The target is the plasmid stabilization system protein ParE, from Pseudomonadota.

Target sequence: MAAKRAGETILKSVRALGVNPRMGRLVEDLPEQYREWLIDFGDSGYVARYRIDGDTLTILAVRHLKEAGF

Starting minibinder: SIDFEEVDDRVLEESETDDPDELVEELETAMKEHLKKVKTKKAKEQVVADFLLMKNLIYFIASEEGKGGTFAFDYTIPILN

The predicted pose of the binder on its target:
Amino acid sequence: MAAKRAGETILKSVRALGVNPRMGRLVEDLPEQYREWLIDFGDSGYVARYRIDGDTLTILAVRHLKEAGF
Amino acid sequence: SIDFEEVDDRVLEESETDDPDELVEELETAMKEHLKKVKTKKAKEQVVADFLLMKNLIYFIASEEGKGGTFAFDYTIPILN
Repeated sequence: MAAKRAGETILKSVRALGVNPRMGRLVEDLPEQYREWLIDFGDSGYVARYRIDGDTLTILAVRHLKEAGF
Repeated sequence: SIDFEEVDDRVLEESETDDPDELVEELETAMKEHLKKVKTKKAKEQVVADFLLMKNLIYFIASEEGKGGTFAFDYTIPILN
């Protein structure tokens, strides 16, 4: 089913952030080192929130993005 | 008559059941094999970190909480600039 493929997609997207950490959008009301990145998967998606700390980045949370909210 | 190629549905790796415990067990086995192939402490740490992220993601995605919930975790990678 989809869980393994979704997890693999999320991991690949997260790893791609290491190459270009500024791809994610800034988060309102948080310092500029905090960003969010939309990960498309099938008819839905996920949002990864991360923080840039010098030469590393840290994924802090992943949430499911419900498409119905447009 | 039954032959070795009879049932594609028996190949659980395509995950028709999508049992998270079975998926995680498979990933853990793959991690252990990968650990045998990498030599440095840093590479081994990355292999373990990747497995833990996938394990947590699989359970998050498979649960009903994944449909609107948020899963907090701490997964750190280097920036390649």

All structures and binding effects described here, however plausible, are computed predictions and not measurements.

## Round 1: E16W+F71W+F73L+I79S

E16W+F71W+F73L+I79S ranks far worse than the starting design, our first reference. In that design, binder Phe71, Phe73 and Ile79 make backbone hydrogen bonds to target Val62, Leu60 and Asp55. The variant cannot be placed reliably, so its contacts offer no explanation.

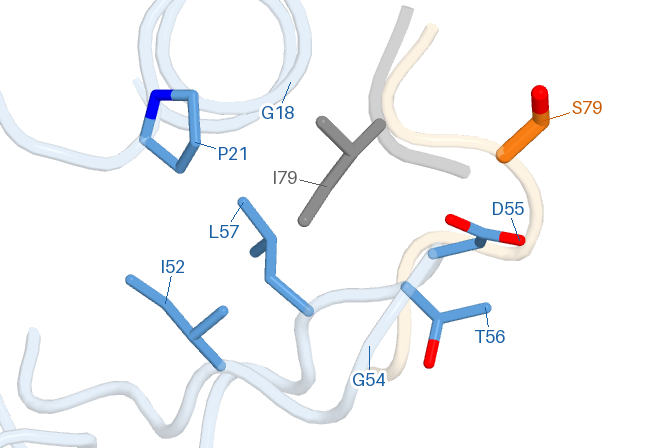
I79S, overlaid on the reference pose near target Pro21 and Asp55, with the old side chain gray, the new one orange and target residues blue. In every panel, a dashed line is a polar contact in that particular model; some don't hold up in repeat predictions, and the text doesn't count them.

## Round 2: F73T

F73T is predicted to strengthen binding and becomes the reference. Threonine gives up the ring's contacts with target Ala61 and Val62 but keeps the Ile59 contact and the backbone bond to Leu60. Binder Phe71 now rests against target Val62, suggesting that the smaller residue makes room for its neighbour.

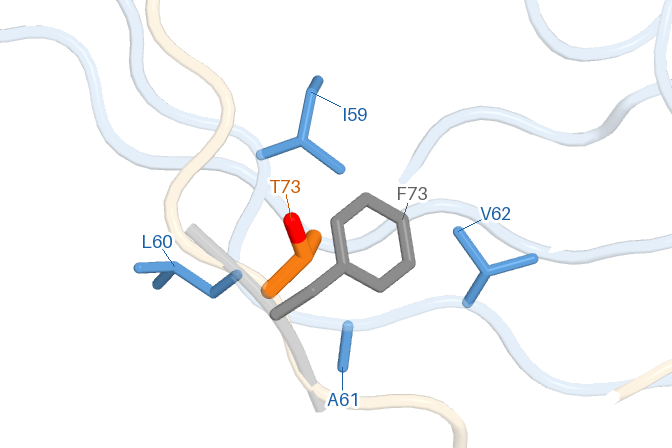
F73T beside target Ile59, Leu60, Ala61 and Val62.

## Round 3: F60Q

F60Q scores below the reference and is dropped. In the binder's third helix, Phe60 only grazes target Val62 and His64, while glutamine makes no lasting contact. The ring may support the binder's own fold, but the contacts do not settle this.

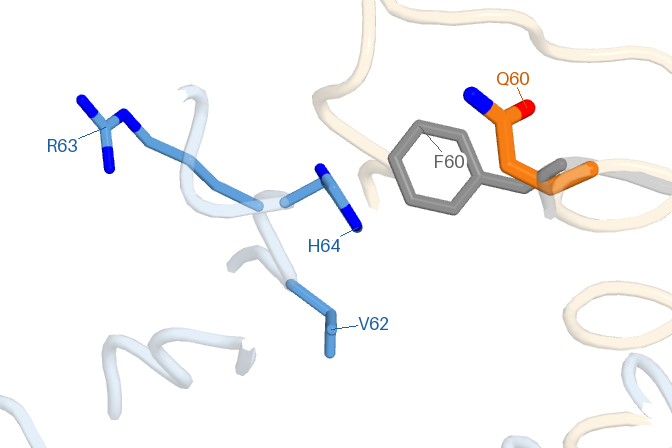
F60Q near target Val62, Arg63 and His64.

## Round 4: G69Q+T70M+T73V+I79M

G69Q+T70M+T73V+I79M ranks worse and is set aside. Binder Met70 packs against target Arg63, and Val73 against target Leu60. However, binder Met79 trades target Leu57 for Ile52, and binder Phe71 loses its packing with target Val62. These losses may outweigh the gains.

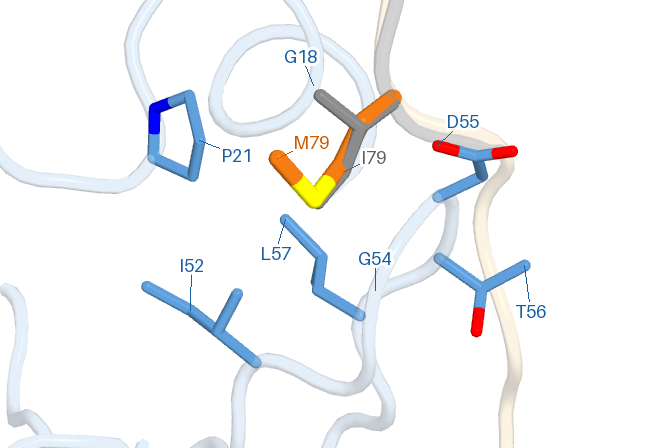
I79M among target Pro21, Ile52, Asp55 and Leu57.

## Round 5: L23I+I61L+A72L+I79V

L23I+I61L+A72L+I79V scores above the reference and replaces it. All four positions keep their partners. Elsewhere, binder Glu26 gains a salt bridge to target Lys4, and binder Ile58 meets target Ala3 and Lys4. The helices may sit together better, though no single mutation can take the credit.

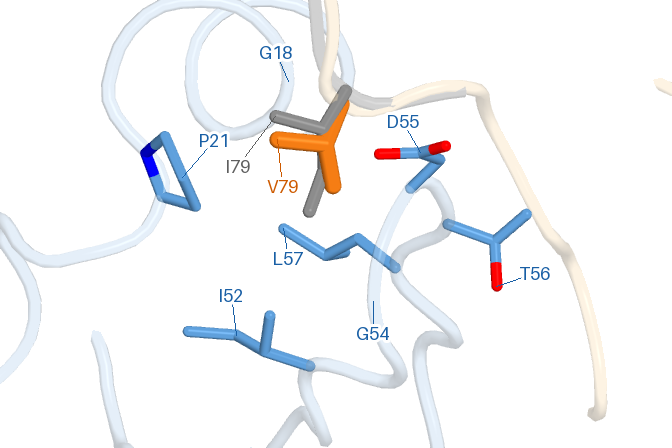
I79V beside target Pro21, Asp55, Thr56 and Leu57.

## Round 6: L53W+I58M+L72V+I77V

L53W+I58M+L72V+I77V is predicted to weaken binding, so the reference stays. Binder Trp53 covers target Leu11 and Val14, but Met58 leaves target Ala3 and Lys4 for Gly7. The binder's shorter Val77 no longer reaches target Arg15, and its Thr76 loses a hydrogen bond to target Thr58. The added aromatic surface apparently fails to compensate.

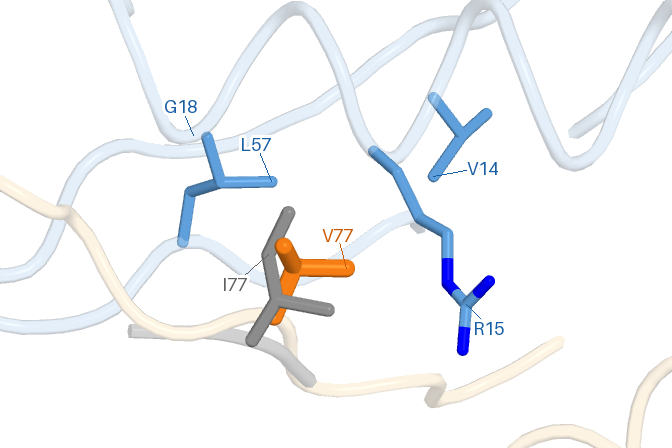
I77V near target Val14, Arg15 and Leu57.

## Round 7: E5Q

E5Q ranks about level with the reference and is not kept. Neither side chain at this position in the binder's first helix holds a target contact, which may be why removing the charge matters little.

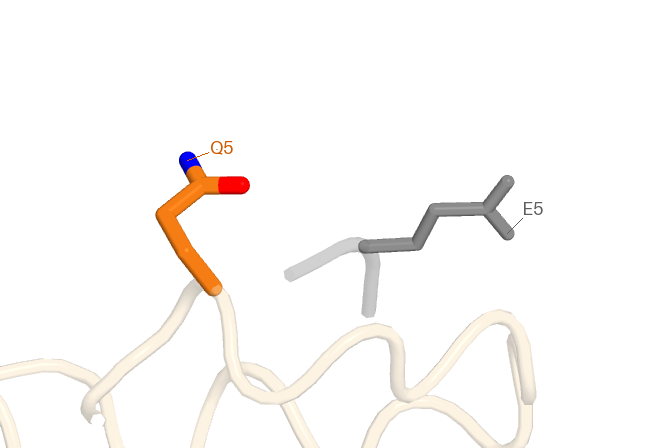
E5Q, with the old binder overlaid on the new pose and no target residue close enough to draw.

## Round 8: V79I

V79I leaves the ranking essentially unchanged, and valine stays. Both residues touch target Pro21, Asp55, Thr56 and Leu57 from the binder's last loop, so the extra carbon finds no new partner.

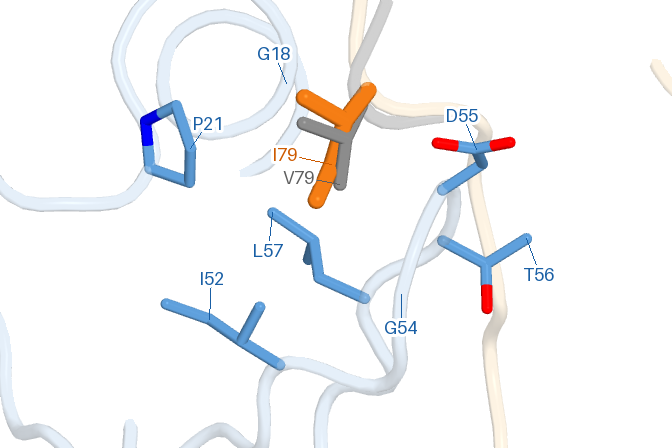
V79I among target Pro21, Asp55, Thr56 and Leu57.

## Round 9: L57Y

L57Y ranks worse and is discarded. Leucine touches target Ile10, whereas tyrosine also reaches Ala6, Tyr46 and Val62. Yet binder Leu61 loses target Ala6 and Tyr46, and binder Ile58 loses target Lys4. The larger ring seems to gain its contacts at its neighbours' expense.

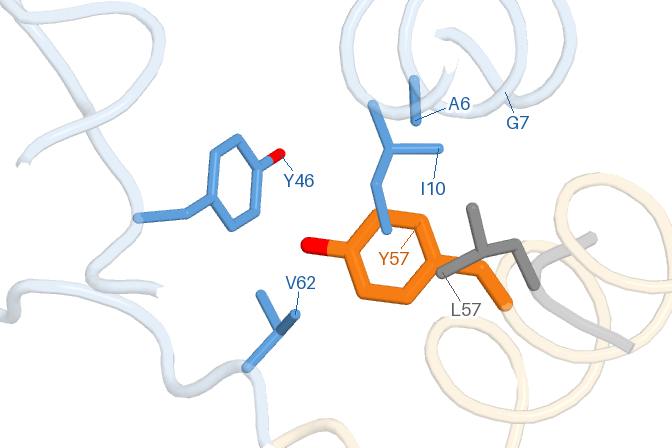
L57Y beside target Ala6, Ile10, Tyr46 and Val62.

## Round 10: I23Y+T73V

With I23Y+T73V, the design scores below the reference, and neither mutation is kept. In the binder's second helix, Tyr23 retains target Lys4, adds Met1 and hydrogen-bonds to Glu8. Binder Val73 adds target Leu60. Meanwhile, binder Ile58 loses target Ala3 and Lys4, so bulk may again disturb existing packing.

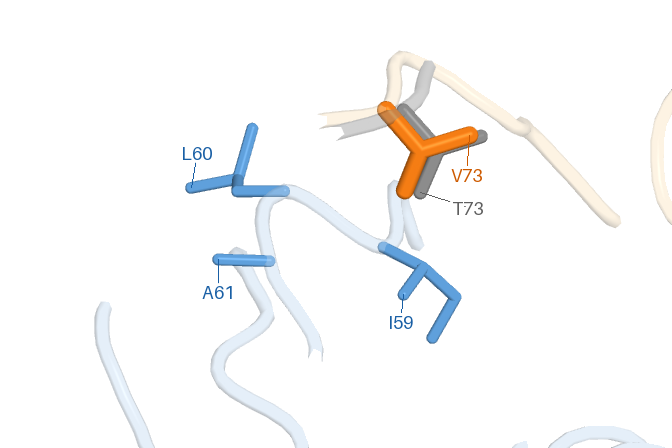
T73V next to target Ile59, Leu60 and Ala61.

## Round 11: G69Y+T70W+T76Y+I77S

G69Y+T70W+T76Y+I77S is predicted to weaken binding greatly and is dropped. Binder Trp70 spreads from target Arg63 onto Arg49, Ala61 and Val62. In the binder's second strand, however, Tyr76 loses threonine's hydrogen bond to target Thr58, and the small, polar Ser77 loses packing against target Arg15 and Leu57. Damage to this strand is a plausible but unisolated cause.

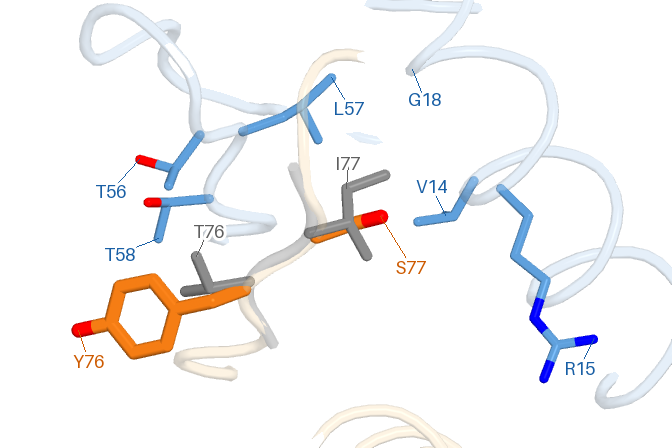
I77S and T76Y near target Arg15, Thr56, Leu57 and Thr58.

## Round 12: E5Q+D9I

E5Q+D9I ranks better and becomes the reference. Two previously unengaged positions in the binder's first helix join the interface: Gln5 meets target Leu11 and Arg15, and Ile9 meets target Leu11 and Lys12. Binder Glu6 replaces Asp50 as the salt-bridge partner of target Arg15.

Since E5Q alone is neutral, D9I probably drives the gain, perhaps with help from Gln5. Isoleucine suits a leucine surface better than a charged aspartate does.

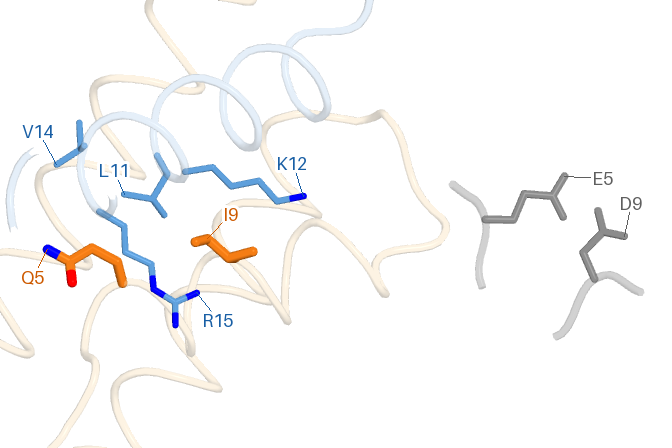
D9I and E5Q near target Leu11, Lys12 and Arg15, with the old binder overlaid on the new pose.

## Round 13: D8M+V79I

D8M+V79I is predicted to strengthen binding, and both mutations carry forward. Where binder Asp8 only brushes target Leu11, the nonpolar Met8 packs against it. Binder Ile79 regains target Leu57, which valine no longer reaches in the round 12 design. The neutral V79I of round 8 points toward Met8 as the cause, although the background differs.

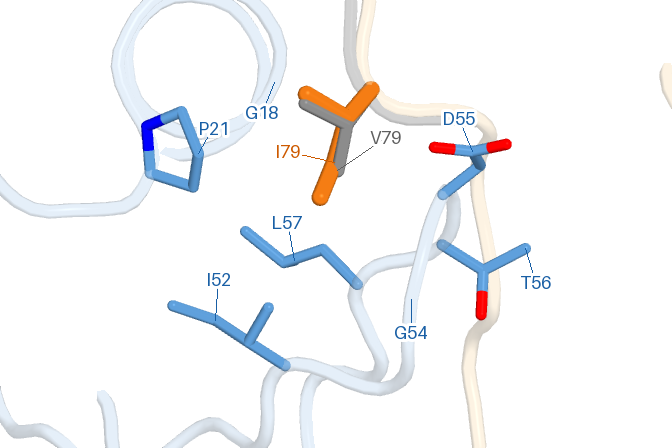
V79I near target Pro21, Asp55, Thr56 and Leu57.

## Round 14: M54L

M54L scores about the same as the reference and is not adopted. Leucine loses methionine's contact with target Gly7 but keeps Leu11, suggesting that either hydrophobic side chain serves here.

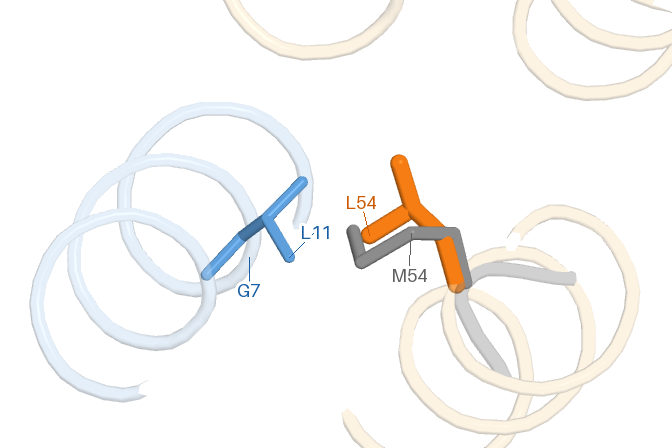
M54L beside target Gly7 and Leu11.

## Round 15: I79N

Predicted binding hardly changes with I79N, and isoleucine stays. Asparagine keeps the backbone bond to target Asp55 but loses the packing. Binder Leu80 may compensate, as it now lies against target Gly18 and Pro21. This tolerance cautions against blaming I79S alone for round 1.

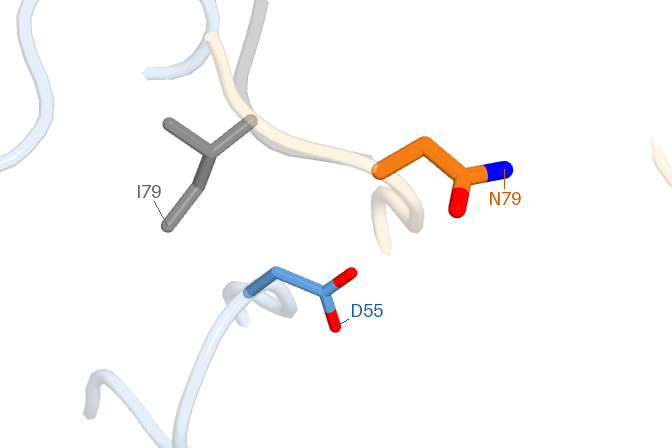
I79N near target Asp55, with the old binder overlaid on the new pose.

## Round 16: E6G+T70V+T73V+I77F

E6G+T70V+T73V+I77F ranks on a par with the reference, which stands. Both valines keep the threonines' partners. Binder Phe77 adds target Val14, Gly18 and Ile59, while Gly6 forfeits the salt bridge to target Arg15. Gains and losses may cancel.

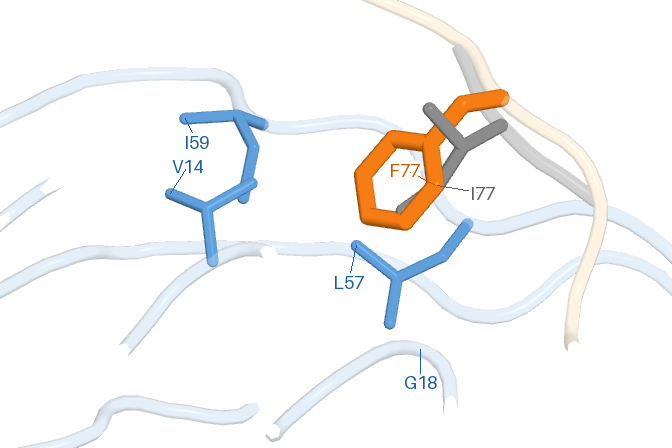
I77F among target Val14, Gly18, Leu57 and Ile59.

## What the predictions favor

The best design comes from round 13 and ranks far better than the start. It carries E5Q+D8M+D9I+L23I+I61L+A72L+F73T.

Final sequence: SIDFQEVMIRVLEESETDDPDEIVEELETAMKEHLKKVKTKKAKEQVVADFLLMKNLIYFLASEEGKGGTFLTDYTIPILN

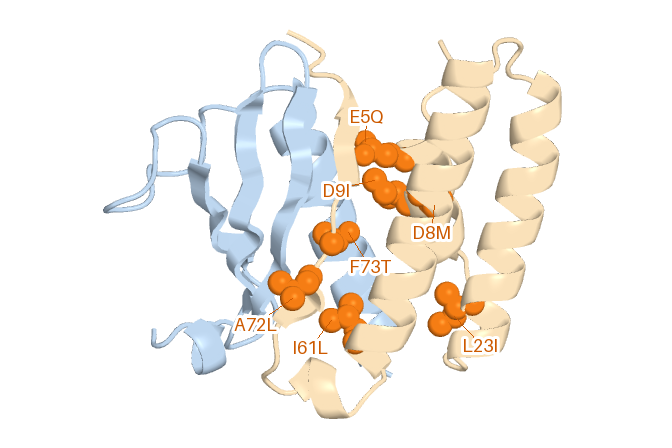
The final complex, with the target pale blue, the binder pale orange and side chains that differ from the start as orange spheres.

Along ParE's N-terminal helix, the predictions favor nonpolar residues at binder positions 8, 9 and 54 around target Leu11. Acidic partners flank them, with binder Glu6, Glu13 and Asp18 meeting target Arg15, Lys12 and Lys4. Medium-sized aliphatic side chains suit binder positions 23, 57 and 61, and phenylalanine is preferred to glutamine at 60.

Along the target's strands and adjoining loop, binder positions 71, 73, 75, 77 and 79 supply backbone hydrogen bonds. The favored binder has a small Thr73, an aromatic Tyr75, a hydrogen-bonding Thr76 and a sizeable hydrophobic residue at 77, while 79 is more tolerant. The predictions argue against stripping contacts from 76 and 77, and against bulky residues that displace their neighbours' packing.